# Side-chain changes in a nanobody designed against an Acinetobacter DUF2237 protein

A binder at this site must cover helical and loop surface where aromatic and aliphatic side chains lie among polar ones, burying the former without depriving the latter of hydrogen bonds. The target was a DUF2237 domain-containing protein from Acinetobacter, and the binder was a nanobody, numbered sequentially along its chain. All structures and binding effects described here were computed, and none was measured.

Target sequence: MSFHPDPKINRLNVFGEPLASCCFDPITGYFRNGFCHTATTDLGQHTMCAQMTSEFLNFSQKVGNDLITPVPEVGFSGLQPGDFWCICVTRWVEAYQAGQAPPVKIHACHQAVLSYVPLNVLMDYAI

Starting nanobody: QVQLVESGGGLVQPRGSLRLSCAASGFTSSIFLMSWYRQAPGKEREMVSTIFFVFDGSNYSDSVKGRFTISRDNAKNTVYLHMNSLKPEDTAVYYCNALVRGGEPWGQGTQVTVSS

Each step changed the parent sequence, meaning the best design up to that point, and was compared with it.

## 1. G103Y

Binder Gly103, in CDR3, had no steady contact with the target. For G103Y, the predicted binding verdict was neutral, and glycine was retained. The tyrosine also found no lasting partner, which probably explains the indifference, although binder Phe52 gained contact with target Val117.

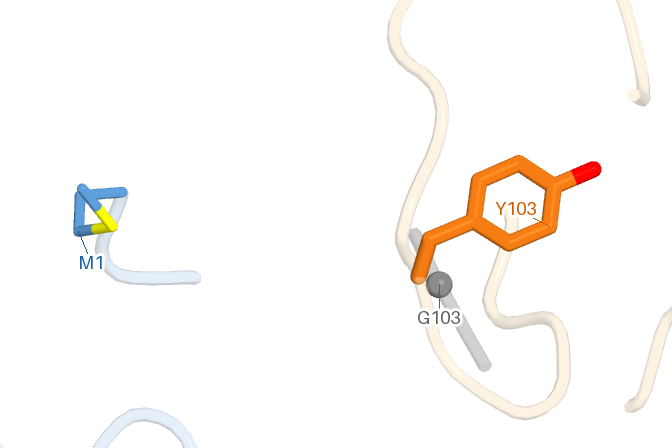
G103Y with target Met1, showing the old side chain in gray, the new one in orange and the target in blue. Dashes in these pictures mark polar contacts in a single prediction; the text goes by what most predictions agree on, which may be fewer bonds.

## 2. F52I

Binder Phe52, in CDR2, rested against target Tyr116 and Pro118. Were the binder to take on F52I, the model expected a loss of binding. The variant could not be placed reliably. A branched aliphatic group may replace poorly the flat face that phenylalanine offers to tyrosine and proline rings.

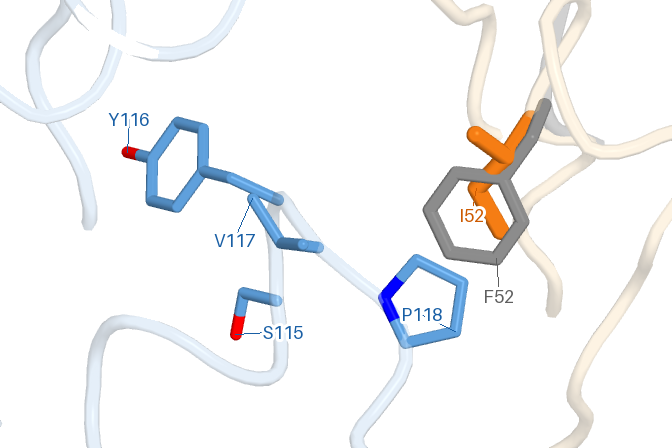
F52I laid onto the parent pose, with target Ser115, Tyr116, Val117 and Pro118.

## 3. F55L

Binder Phe55, in CDR2, lay among target Trp92, Val93, Tyr96, Val117, Pro118 and Val121. Introduced into this binder, F55L was a predicted setback. No dependable pose emerged, perhaps because leucine was too small to span this hydrophobic patch between helix and loop.

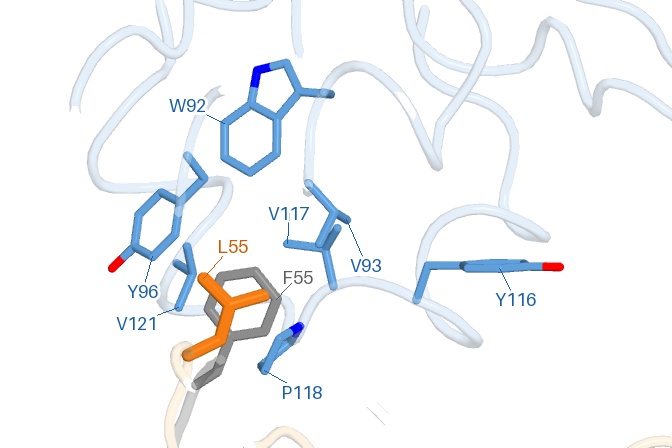
F55L with target residues including Trp92, Tyr96, Pro118 and Val121.

## 4. L33W

Binder Leu33, in CDR1, touched target Tyr116. With L33W, computed affinity fell relative to the parent sequence. The binding geometry became uncertain, suggesting too little room for an indole beside the target's ring.

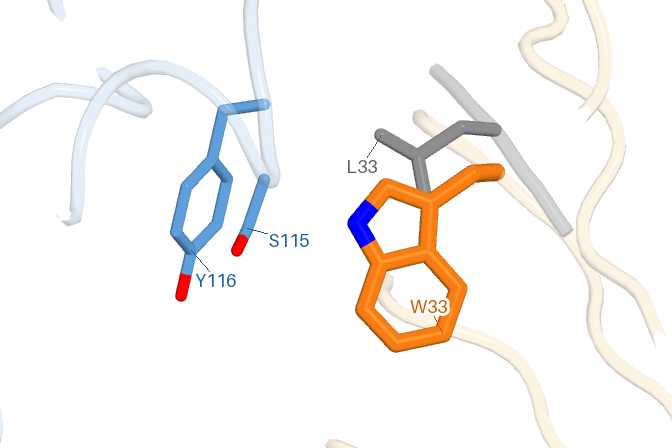
L33W with target Ser115 and Tyr116.

## 5. F52H

F52H replaced the binder phenylalanine lying against target Tyr116 and Pro118. The modelled verdict on binding was unfavorable, and no pose could be trusted. Histidine kept a flat ring, but its smaller size and polar nitrogens probably suited this nonpolar contact less well.

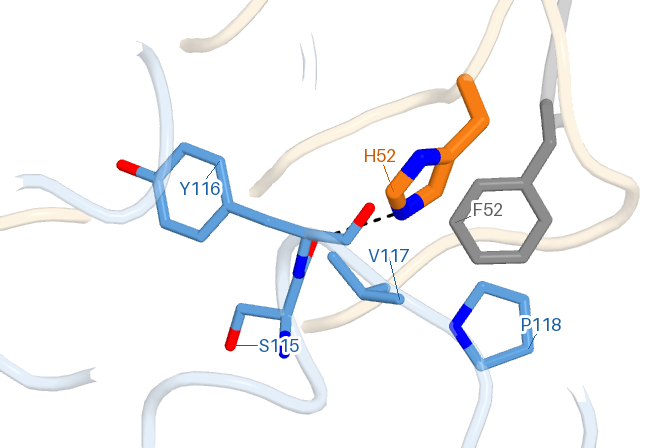
F52H with target Ser115, Tyr116, Val117 and Pro118.

## 6. L33Y

Binder Leu33, the neighbor of target Tyr116, was exchanged for tyrosine. The expected result was a loss of binding, and the variant lacked a well-defined pose. Together with tryptophan, this implied that large aromatic groups crowd the position.

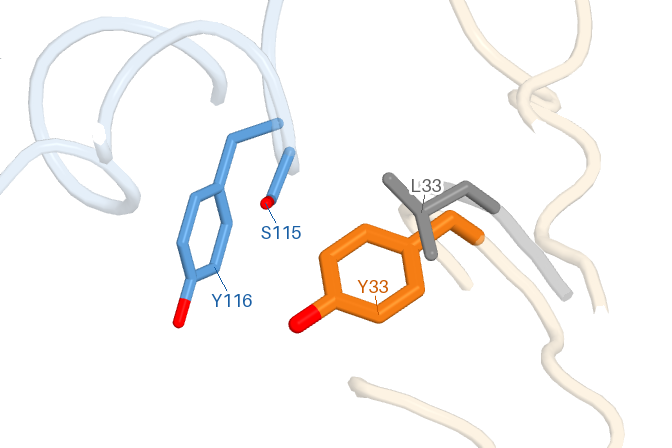
L33Y with target Ser115 and Tyr116.

## 7. V54N

Binder Val54, in CDR2, sat against Val93, Tyr96 and Gln97 on a target helix. V54N proved a setback for predicted binding and left the pose unresolved. Burying an amide there would plausibly cost hydrogen bonds to water that this largely nonpolar surface could not replace.

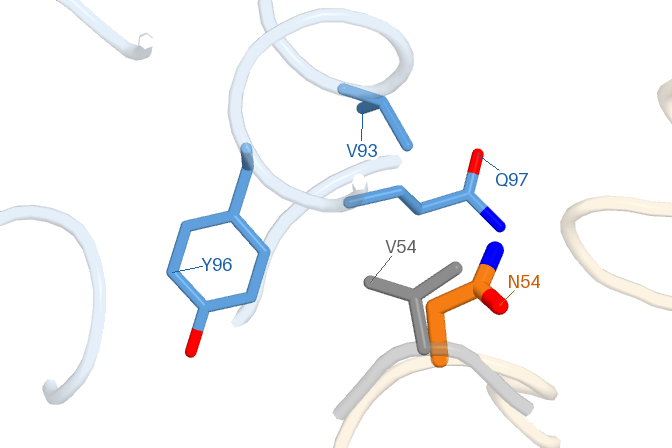
V54N with target Val93, Tyr96 and Gln97.

## 8. N59L

Binder Asn59, in CDR2, only grazed target Leu114. N59L raised the computed affinity and was carried into the parent sequence. Leucine settled against target Ser115, while binder Phe55 lost contact with target Trp92. A moderately sized nonpolar group probably covered this edge of the site better than the amide had.

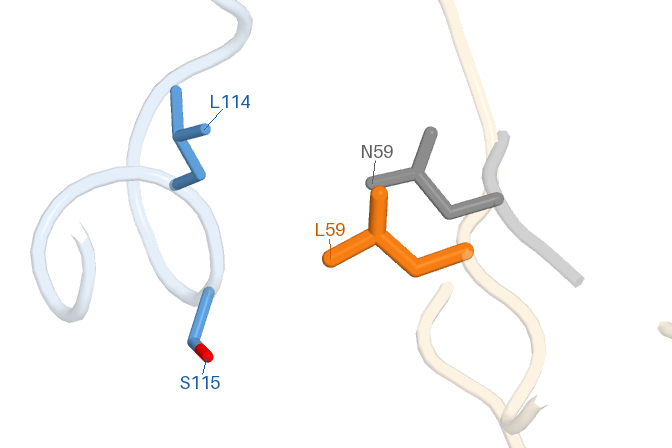
N59L with target Leu114 and Ser115.

## 9. L59Y

L59Y altered the newly installed binder leucine that touched target Ser115. The predicted verdict was strongly unfavorable, so leucine stayed. No reliable complex was obtained, possibly because the longer, rigid phenol overfilled the space.

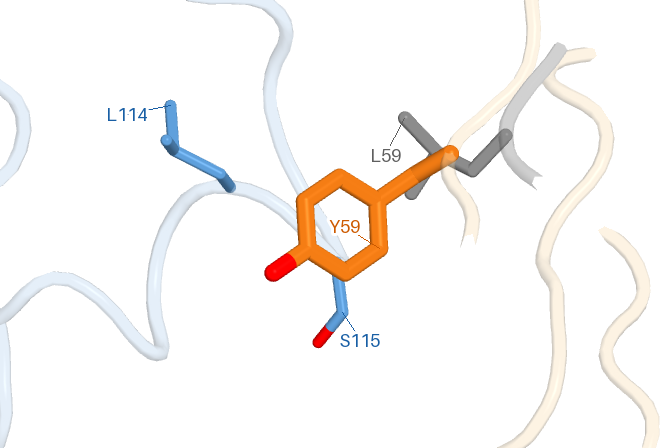
L59Y with target Leu114 and Ser115.

## 10. F52L

In the current parent sequence, binder Phe52 touched target Ser115 as well as Tyr116 and Pro118. Taking on F52L brought a large loss of modelled binding, with no convincing pose. As with isoleucine, hydrophobicity without a ring appeared insufficient.

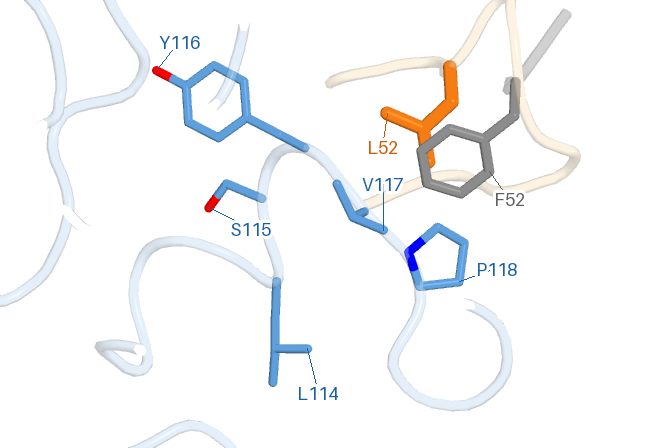
F52L with target Leu114 through Pro118.

## 11. D56S

Binder Asp56, in CDR2, made only glancing contact with target Pro118. D56S was a setback for predicted binding. Serine was equally peripheral, and binder Phe55 regained target Trp92, so the contacts did not explain the decline.

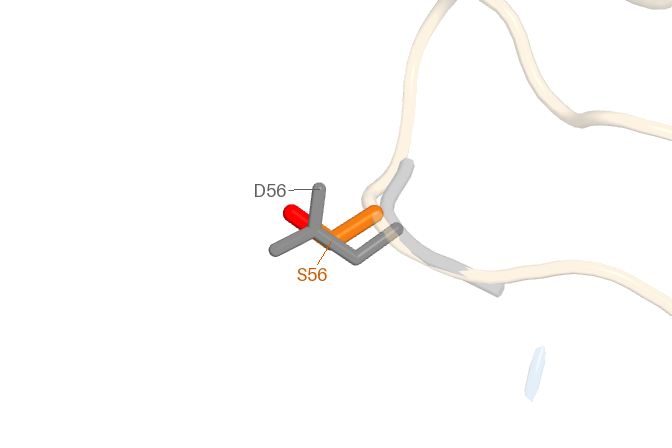
D56S, with no target residue close enough to be drawn.

## 12. S29G

Binder Ser29, in CDR1, had no persistent target partner. S29G lowered the computed affinity. Glycine made no steady contact either, while binder Ser30 gained a hydrogen bond to target Gln97 and binder Phe55 again reached target Trp92. These gains left the result unexplained, though glycine may have made the loop more flexible.

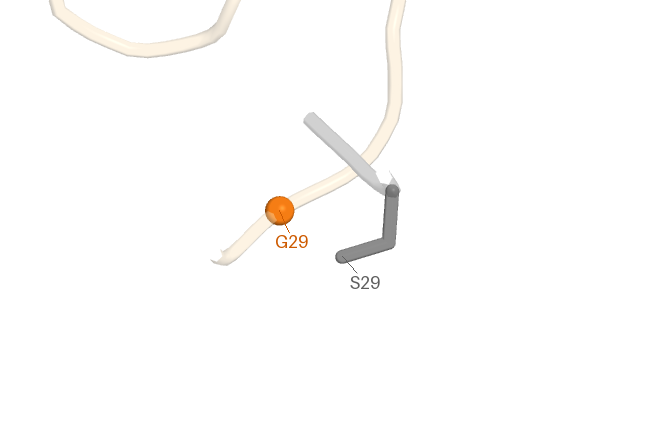
S29G with the parent laid onto the new pose and no target residue close enough to be drawn.

## 13. F52N

F52N put a small amide where the binder's ring met target Ser115, Tyr116 and Pro118. The modelled verdict was strongly unfavorable, and the binder's placement became doubtful. Asparagine presumably offered neither the area nor the nonpolar face required.

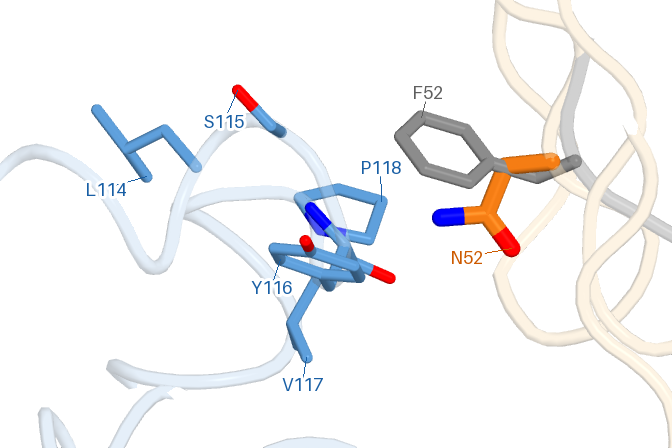
F52N laid onto the parent pose, with target Leu114 through Pro118.

## 14. F55W

Binder Phe55 now contacted target Val93, Tyr96, Val117, Pro118 and Val121. With F55W, the expected result was a large loss of binding, and no credible pose was found. Since both a smaller and a larger hydrophobic residue had fared worse, the patch seemed closely matched to a phenyl ring.

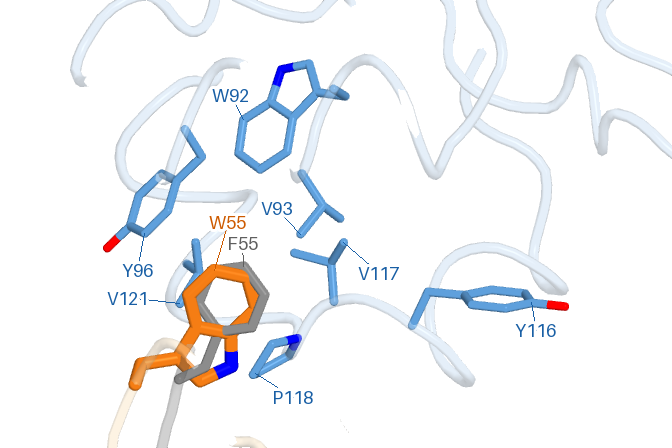
F55W with target residues including Val93, Tyr96, Pro118 and Val121.

## 15. R101N

Binder Arg101, in CDR3, merely brushed target Glu94. R101N was an improvement for predicted binding and joined N59L in the parent sequence. Asparagine formed a hydrogen bond to that glutamate. Despite arginine's complementary charge, the shorter amide probably placed a donor more precisely and had less flexibility to lose.

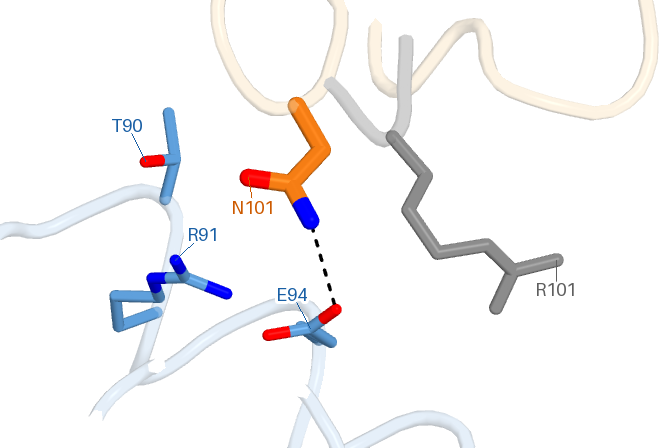
R101N with target Thr90, Arg91 and Glu94.

## 16. F52Y

F52Y added a hydroxyl to the binder ring lying on target Ser115, Tyr116 and Pro118. Computed affinity dropped sharply relative to the parent sequence.

The tyrosine formed a hydrogen bond to the backbone of target Leu114 and touched target Tyr116, Val117 and Pro118, but the pose shifted. Binder Leu33 moved from target Tyr116 to Ser115, and binder Tyr37 reached target Pro5. Binder Phe32 lost target Gln97, and binder Leu59 lost target Ser115. Accommodating the hydroxyl apparently cost more across the interface than its hydrogen bond returned.

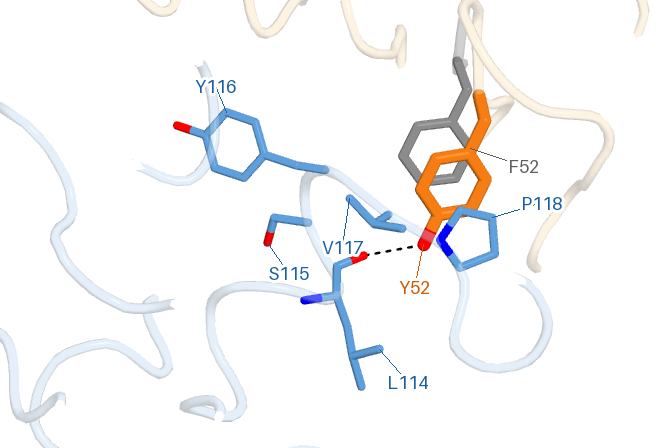
F52Y with target Leu114 through Pro118.

## 17. L99I

Binder Leu99, in CDR3, lay against target Thr90 and Tyr116. For L99I, the predicted verdict was strongly favorable, and the change was kept. Isoleucine retained Tyr116 but no longer touched Thr90, so added contact did not account for the gain. Branching nearer the backbone may have steadied the base of CDR3 or improved the fit against the tyrosine.

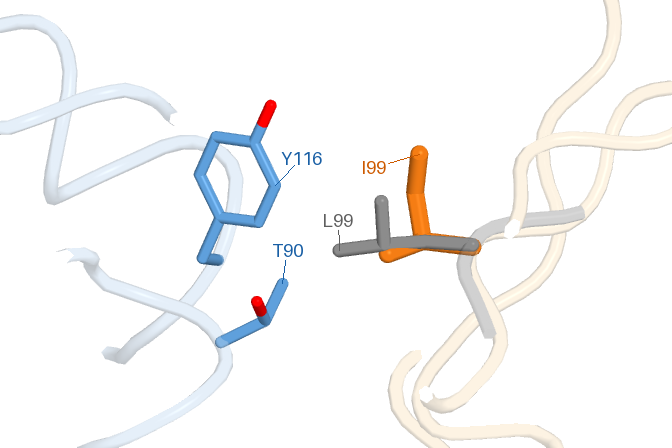
L99I with target Thr90 and Tyr116.

## 18. F32L

Binder Phe32, in CDR1, stretched along target Thr90, Val93, Glu94 and Gln97. Were the binder to take on F32L, the model expected a large loss of binding, so phenylalanine remained. Leucine reached only Val93, and the hydrogen bond between binder Asn101 and target Glu94 disappeared. The ring probably both covered the helix face and supported that neighboring polar contact.

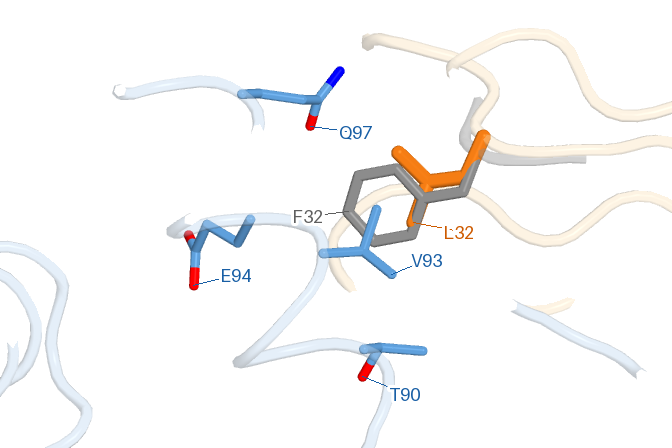
F32L with target Thr90, Val93, Glu94 and Gln97.

## The resulting design and what the target favored

The best design carried N59L+L99I+R101N. It was predicted to bind far better than the starting nanobody, and its interface was modelled with confidence.

Final nanobody: QVQLVESGGGLVQPRGSLRLSCAASGFTSSIFLMSWYRQAPGKEREMVSTIFFVFDGSLYSDSVKGRFTISRDNAKNTVYLHMNSLKPEDTAVYYCNAIVNGGEPWGQGTQVTVSS

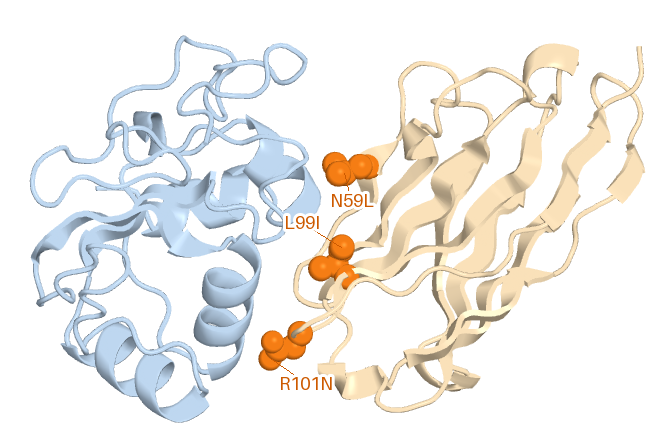
The final complex, with the target in pale blue, the binder in pale orange and the side chains changed from the start as orange spheres.

The predictions favored phenylalanine at three binder positions: 32 along the target helix from Thr90 to Gln97, 52 against target Tyr116 and Pro118, and 55 in the hydrophobic patch around target Tyr96 and Val121. Around these rings they favored aliphatic groups, with Leu33 and Ile99 on target Tyr116, Val54 on the helix and Leu59 on target Ser115. At binder position 101 they preferred asparagine, a short hydrogen-bond donor for target Glu94.

The predictions argued against replacing those phenyl rings, even with similar aromatics at 52 and 55, against aromatic bulk at 33 and 59, and against an amide at 54. They also favored leaving binder Ser29 and Asp56 in place, although neither made substantial contact. Overall, the modelled site rewarded closely fitted nonpolar side chains, and an extra hydrogen bond did not pay when the surrounding packing was displaced.